A nanobody against a Pseudomonadota dehydratase

The nanobody covers a helical stretch of a dehydratase from Pseudomonadota, together with loops on either side of it in the sequence. This surface mixes aliphatic side chains and prolines with charged residues. All structures here are computed, and every statement about binding is a prediction drawn from a modeled interface, not a measurement.

Target sequence, possibly one domain of the enzyme: MQFVIDPAHPCLPGHFPGHPIVPGVVLLDRVVEAIEADAGPLHGVRLPQVKFLQPLHPGEVARIELDGAAPRWRFRVMRDDVLLASGDVVAGGAP

Starting nanobody: QVQLQESGGGLVQPGGSLRLSCAASGSIKRILLMGWYRQAPGKQREQVATIVDDGSIYYADSVKGRFTISRDNAKNTVYLQMNSLKPEDTAVYYCNAFYWDLDDQLRYSWGQGTQVTVSS

Numbering is sequential along each chain and follows no antibody convention. At the start, the binder's CDR1 lies on the target helix at Val25 and Val26, and CDR2 reaches the target's Ile5 and Pro23. CDR3 spans the helix and the target loop from Val45 to Leu47, while framework residues add polar contacts. Each mutant is made from the running best and compared with it.

Mutant 1. L106F changes a CDR3 leucine that packs against the target's Leu47 and shares a backbone hydrogen bond with it. Per the model, the edit probably lowers affinity sharply. No reliable pose emerges, so the new contacts are unknown. The site may need leucine's particular size and shape, which a rigid ring cannot match.

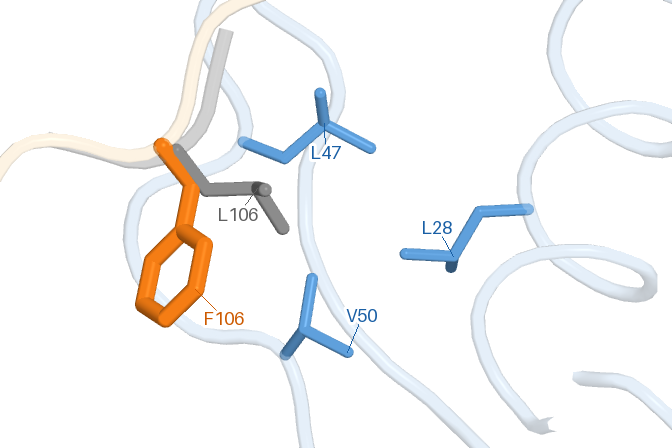
L106F overlaid on the earlier design's pose near target Leu28, Leu47 and Val50, with the old side chain gray, the new one orange and target residues blue. These views use one predicted model apiece and draw its polar contacts as dashes; the text follows the consensus of the predictions, so the two can differ.

Mutant 2. Y108F alters a CDR3 tyrosine that hydrogen-bonds to the target's Asp29, packs on Val32 and Val45, and pairs with the Val45 backbone. The variant's predicted engagement with the target fades drastically. The model cannot place it with confidence. Only a hydroxyl is removed, which suggests that this spot prefers a ring with some polarity, though it does not prove that particular hydrogen bond essential.

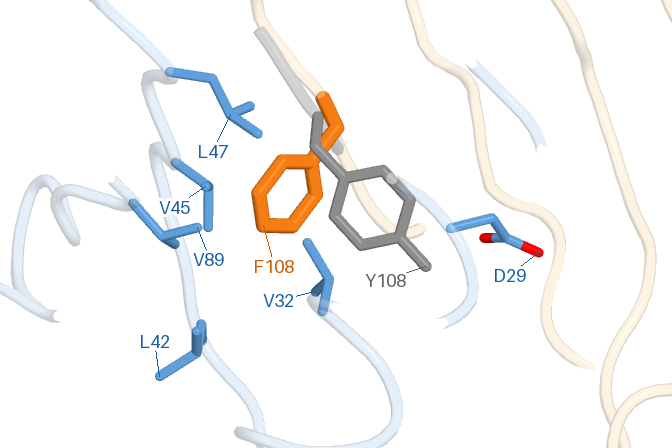
Y108F laid onto the earlier pose, with target Asp29, Val32, Val45 and Leu47 among the residues drawn.

Mutant 3. R107F replaces a CDR3 arginine that rests against the target's Arg46, bringing two positive charges together. The binder with R107F is expected to bind more avidly than the running best. Phe107 still packs on Arg46, and the binder gains contacts from Leu33 to target Asp29 and from Tyr58 to target Ala8. The likely reason is relief of repulsion, with an aromatic face also being a good partner for arginine. R107F is carried forward.

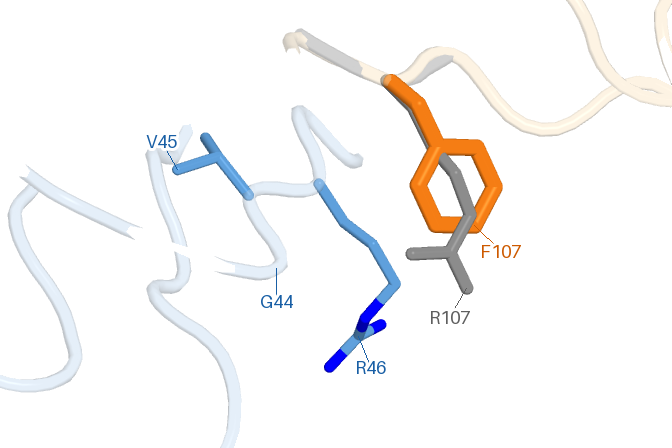
R107F beside target Gly44, Val45 and Arg46.

Mutant 4. Y59E swaps out a CDR2 tyrosine that packs against the target's His9. In the prediction, the edit seems unfavorable to binding. Glu59 finds no lasting partner, and the binder's Tyr37 stops packing on target Asp29. A flexible, charged side chain probably cannot replace the broad surface that the ring offers His9, and Tyr59 stays.

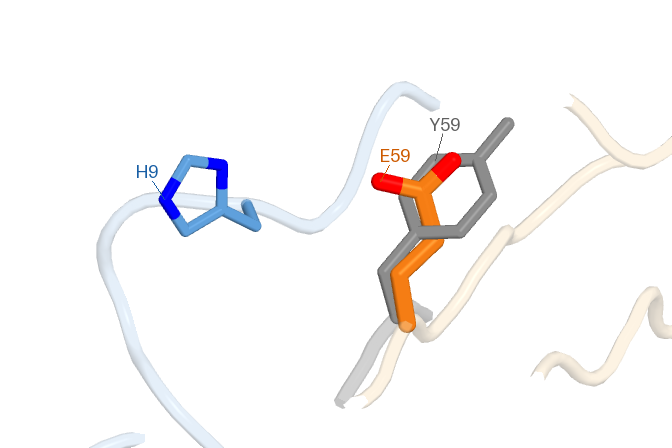
Y59E next to target His9.

Mutant 5. N96D changes a CDR3 asparagine that hydrogen-bonds to the target's Asp29. The computed verdict is greatly reduced binding. There is no dependable pose to inspect, but the chemistry suggests a cause: aspartate keeps the shape of asparagine while trading a hydrogen-bond donor for a negative charge, directly opposite another carboxylate.

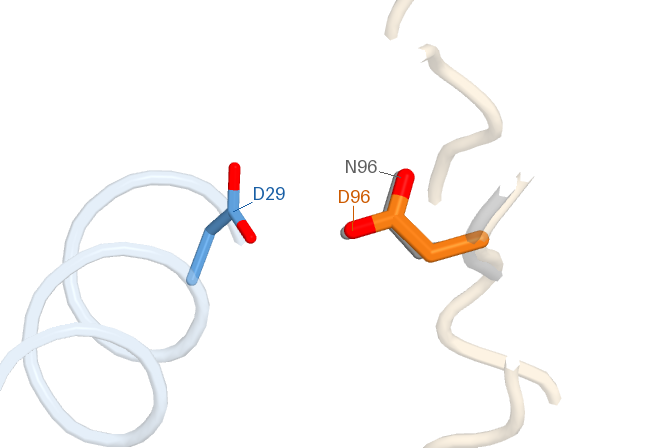
N96D superimposed on the earlier pose, with target Asp29.

Mutant 6. L32R replaces a CDR1 leucine that lies against the target's Val25. Were the binder to take on this edit, the predicted result would be little change in binding. Arg32 only grazes Val25, so the leucine's packing appears to contribute little. The running best keeps Leu32.

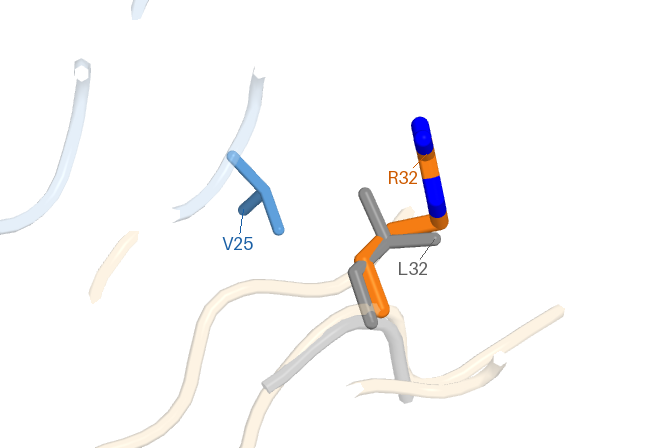
L32R near target Val25.

Mutant 7. Y108H returns to the CDR3 tyrosine, which in the running best packs on the target's Val32 and Val45 and pairs with the Val45 backbone, but no longer shows a hydrogen bond to Asp29. Per the model, the edit probably boosts affinity. His108 keeps the tyrosine's contacts, and the binder's Gln105 now touches target Arg46. The contacts do not fully explain the gain. Given the phenylalanine result, a compact polar ring may best suit a site where valines sit near acidic residues. Y108H is carried forward.

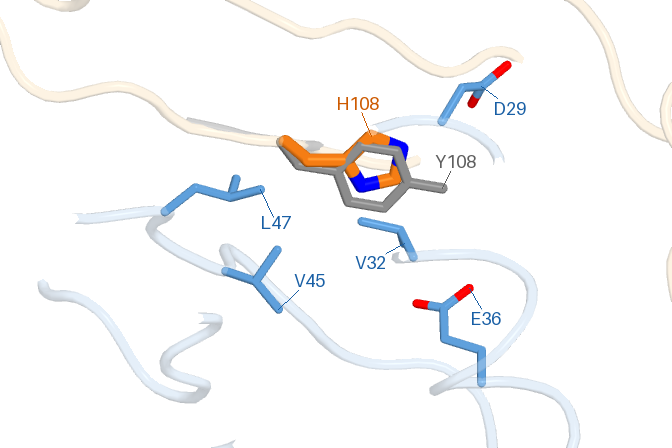
Y108H among target Asp29, Val32, Glu36, Val45 and Leu47.

Mutant 8. K29S shortens a CDR1 lysine that has no persistent contact with the target. The variant's modeled engagement likely remains steady. Ser29 makes no contact either, and the binder's Gln105 loses its packing on target Arg46 at no evident cost. Neither the lysine nor that packing seems important, and the edit is not kept.

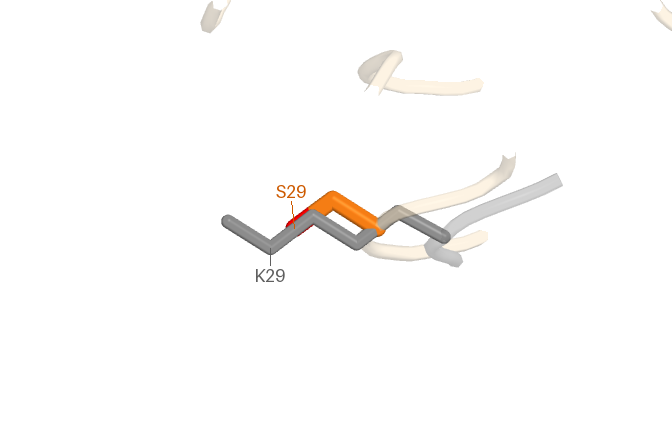
K29S, with no target residue close enough to draw.

Mutant 9. R30S+I57L combines two edits. The binder's Arg30, in CDR1, has no regular target partner, while Ile57, in CDR2, packs on the target's His9 and shares a backbone hydrogen bond with it. This binder is predicted to bind about as avidly as the running best. Ser30 stays clear of the target and Leu57 reproduces the isoleucine's contacts, as is plausible for an isomer. The pair is not adopted.

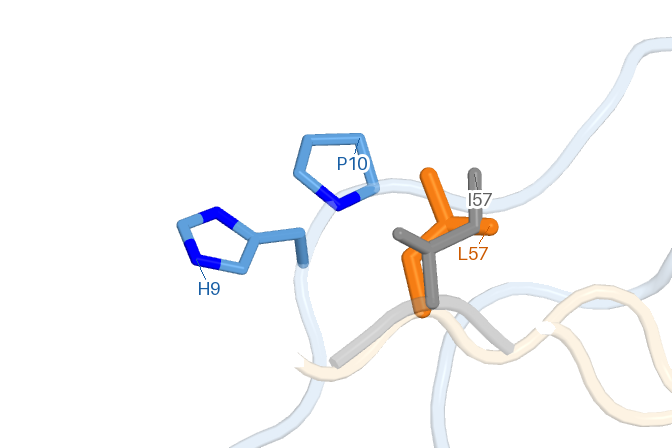
The I57L edit beside target His9 and Pro10.

Mutant 10. L106G removes the CDR3 side chain that packs on the target's Leu47, at a position whose backbone also bonds to that residue. In the model, the edit seems strongly unfavorable to binding. No trustworthy pose is found. Glycine offers no packing and may loosen the backbone. Since phenylalanine also fares badly, a close fit to leucine is the likely requirement.

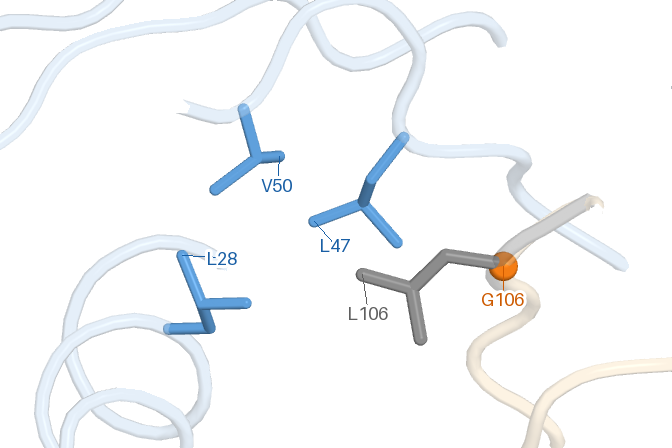
L106G placed on the earlier pose, with target Leu28, Leu47 and Val50.

Mutant 11. F98V alters a CDR3 phenylalanine that packs on the target's Val25, Leu28, Asp29, Val32 and Leu47. The predicted verdict is severely reduced binding. The model settles on no convincing arrangement. Valine is hydrophobic too, but probably too short to bridge the helix and the Leu47 loop as the ring does.

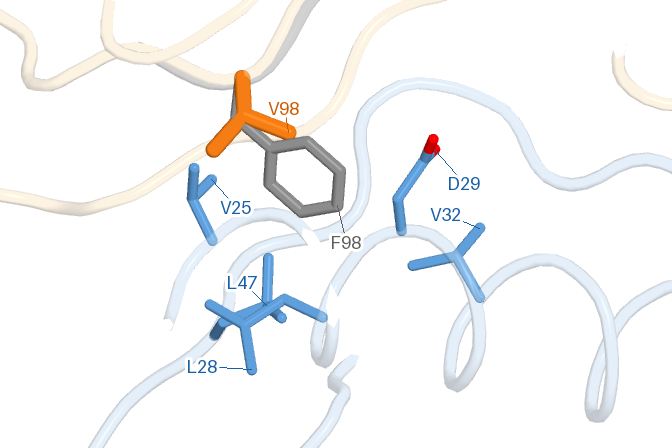
F98V overlaid on the earlier pose amid target Val25, Leu28, Asp29, Val32 and Leu47.

Mutant 12. R30S alone changes the CDR1 arginine that has no steady partner on the target. Were the binder to take it on, the expected result would be essentially no change in binding. The serine also stays out of contact. This suggests that mutant 9 hides no trade-off, and that I57L is roughly neutral there too. The binder keeps Arg30.

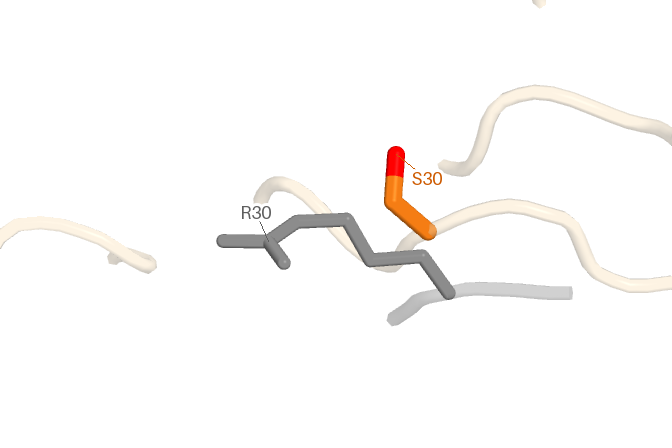
R30S, with no target residue within drawing range.

Mutant 13. I57L+W100R changes the CDR2 isoleucine that packs on and backbone-bonds to the target's His9, along with a CDR3 tryptophan that makes no sustained target contact. Per the model, the pair probably boosts affinity. Leu57 keeps the backbone bond but now packs on target Cys11 in place of His9. Arg100 has no steady contact, and the binder's Gln105 leaves target Arg46. These shifts do not clearly explain the gain. I57L looked neutral earlier, but W100R is not tested alone, so neither can take the credit. Both are carried forward.

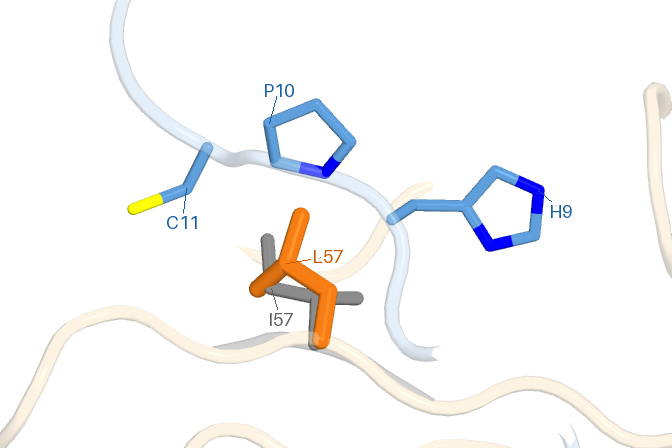
The I57L edit with target His9, Pro10 and Cys11.

Mutant 14. R100Y replaces the newly installed CDR3 arginine, which has no stable target contact. The variant's computed engagement likely holds steady. Tyr100 also stays off the target, so the preceding gain does not appear to require a positive charge here. Arg100 remains.

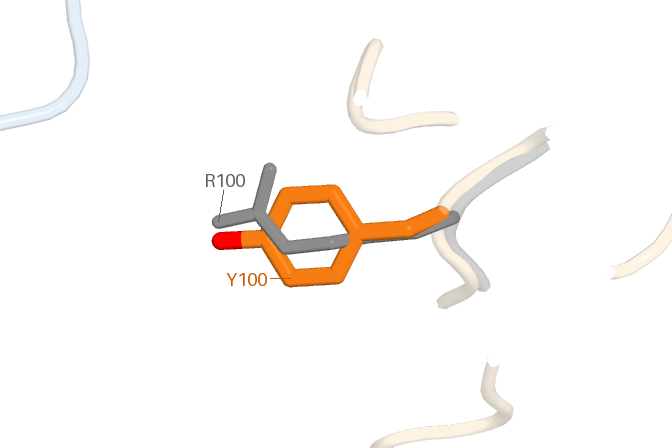
R100Y, with no target residue near enough to show.

Mutant 15. L33Y changes a CDR1 leucine that sits on the target helix at Val25, Val26 and Asp29. The binder with L33Y is predicted to bind far less avidly than the running best. Tyr33 keeps those contacts and even adds a hydrogen bond to Asp29, but target His9 loses both its backbone bond to the binder's Leu57 and its packing with Tyr59. The larger ring may shift the binder enough to lift CDR2 from that loop, costing more than the new bond returns.

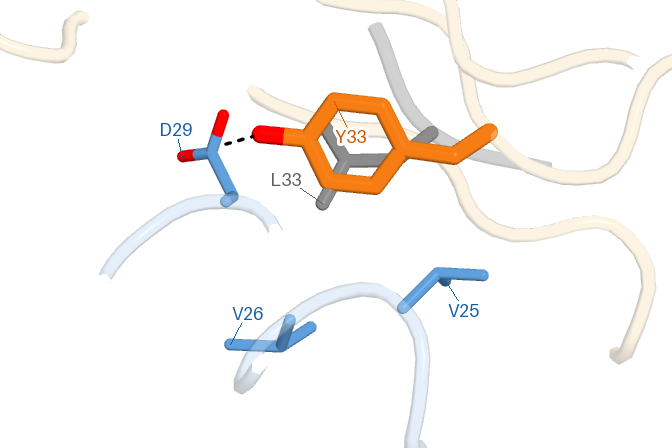
L33Y against target Val25, Val26 and Asp29.

Mutant 16. D54V replaces a CDR2 aspartate that only brushes the target's Pro23. The edit seems unfavorable to predicted binding. Val54 gets no better hold on Pro23. The binder's Val52 gains packing on target Val25, but Leu33 loses target Val26, Tyr58 loses target Ala8, and Leu57 loses its backbone bond to target His9. The aspartate may help shape CDR2, which would explain effects so far from the edit.

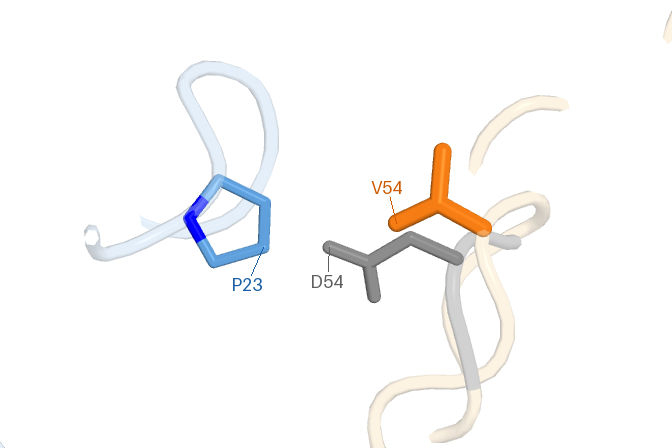
D54V near target Pro23.

The best design overall is mutant 13, which carries I57L+W100R+R107F+Y108H. It is predicted to bind far better than the starting nanobody, and its interface is modeled with confidence.

Final nanobody: QVQLQESGGGLVQPGGSLRLSCAASGSIKRILLMGWYRQAPGKQREQVATIVDDGSLYYADSVKGRFTISRDNAKNTVYLQMNSLKPEDTAVYYCNAFYRDLDDQLFHSWGQGTQVTVSS

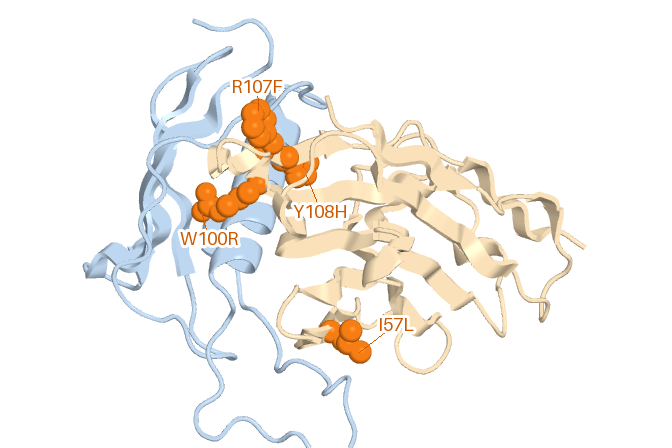
The whole final complex, with the target pale blue, the binder pale orange and the side chains that differ from the start as orange spheres.

The predictions favor a binder whose CDR3 fits closely between the target helix and the Val45 to Leu47 loop. That means a large hydrophobic ring at binder position 98, leucine at 106, an uncharged aromatic at 107 facing target Arg46, and a polar ring at 108, where histidine does best. Positions 106 and 108 also pair with the target backbone. Target Asp29 is served by neutral hydrogen-bond donors, the binder's Asn96 and Tyr37. The framework's Lys64 to target Asp6 salt bridge and Trp110 to target Glu36 hydrogen bond persist, though no edit tests them.

On the other side, the models favor keeping CDR2 seated on the target's His9 loop, with the backbone bond from binder position 57, the ring of Tyr59, Asp54 within the loop and a modestly sized Leu33 in neighboring CDR1. Binder positions 29, 30, 32 and 100 tolerate the substitutions tried. The changes to avoid are like charges opposite target Asp29 or Arg46, a small side chain at 98, a much smaller or bulkier one at 106, a wholly nonpolar ring at 108, and any local gain that pulls the binder away from His9.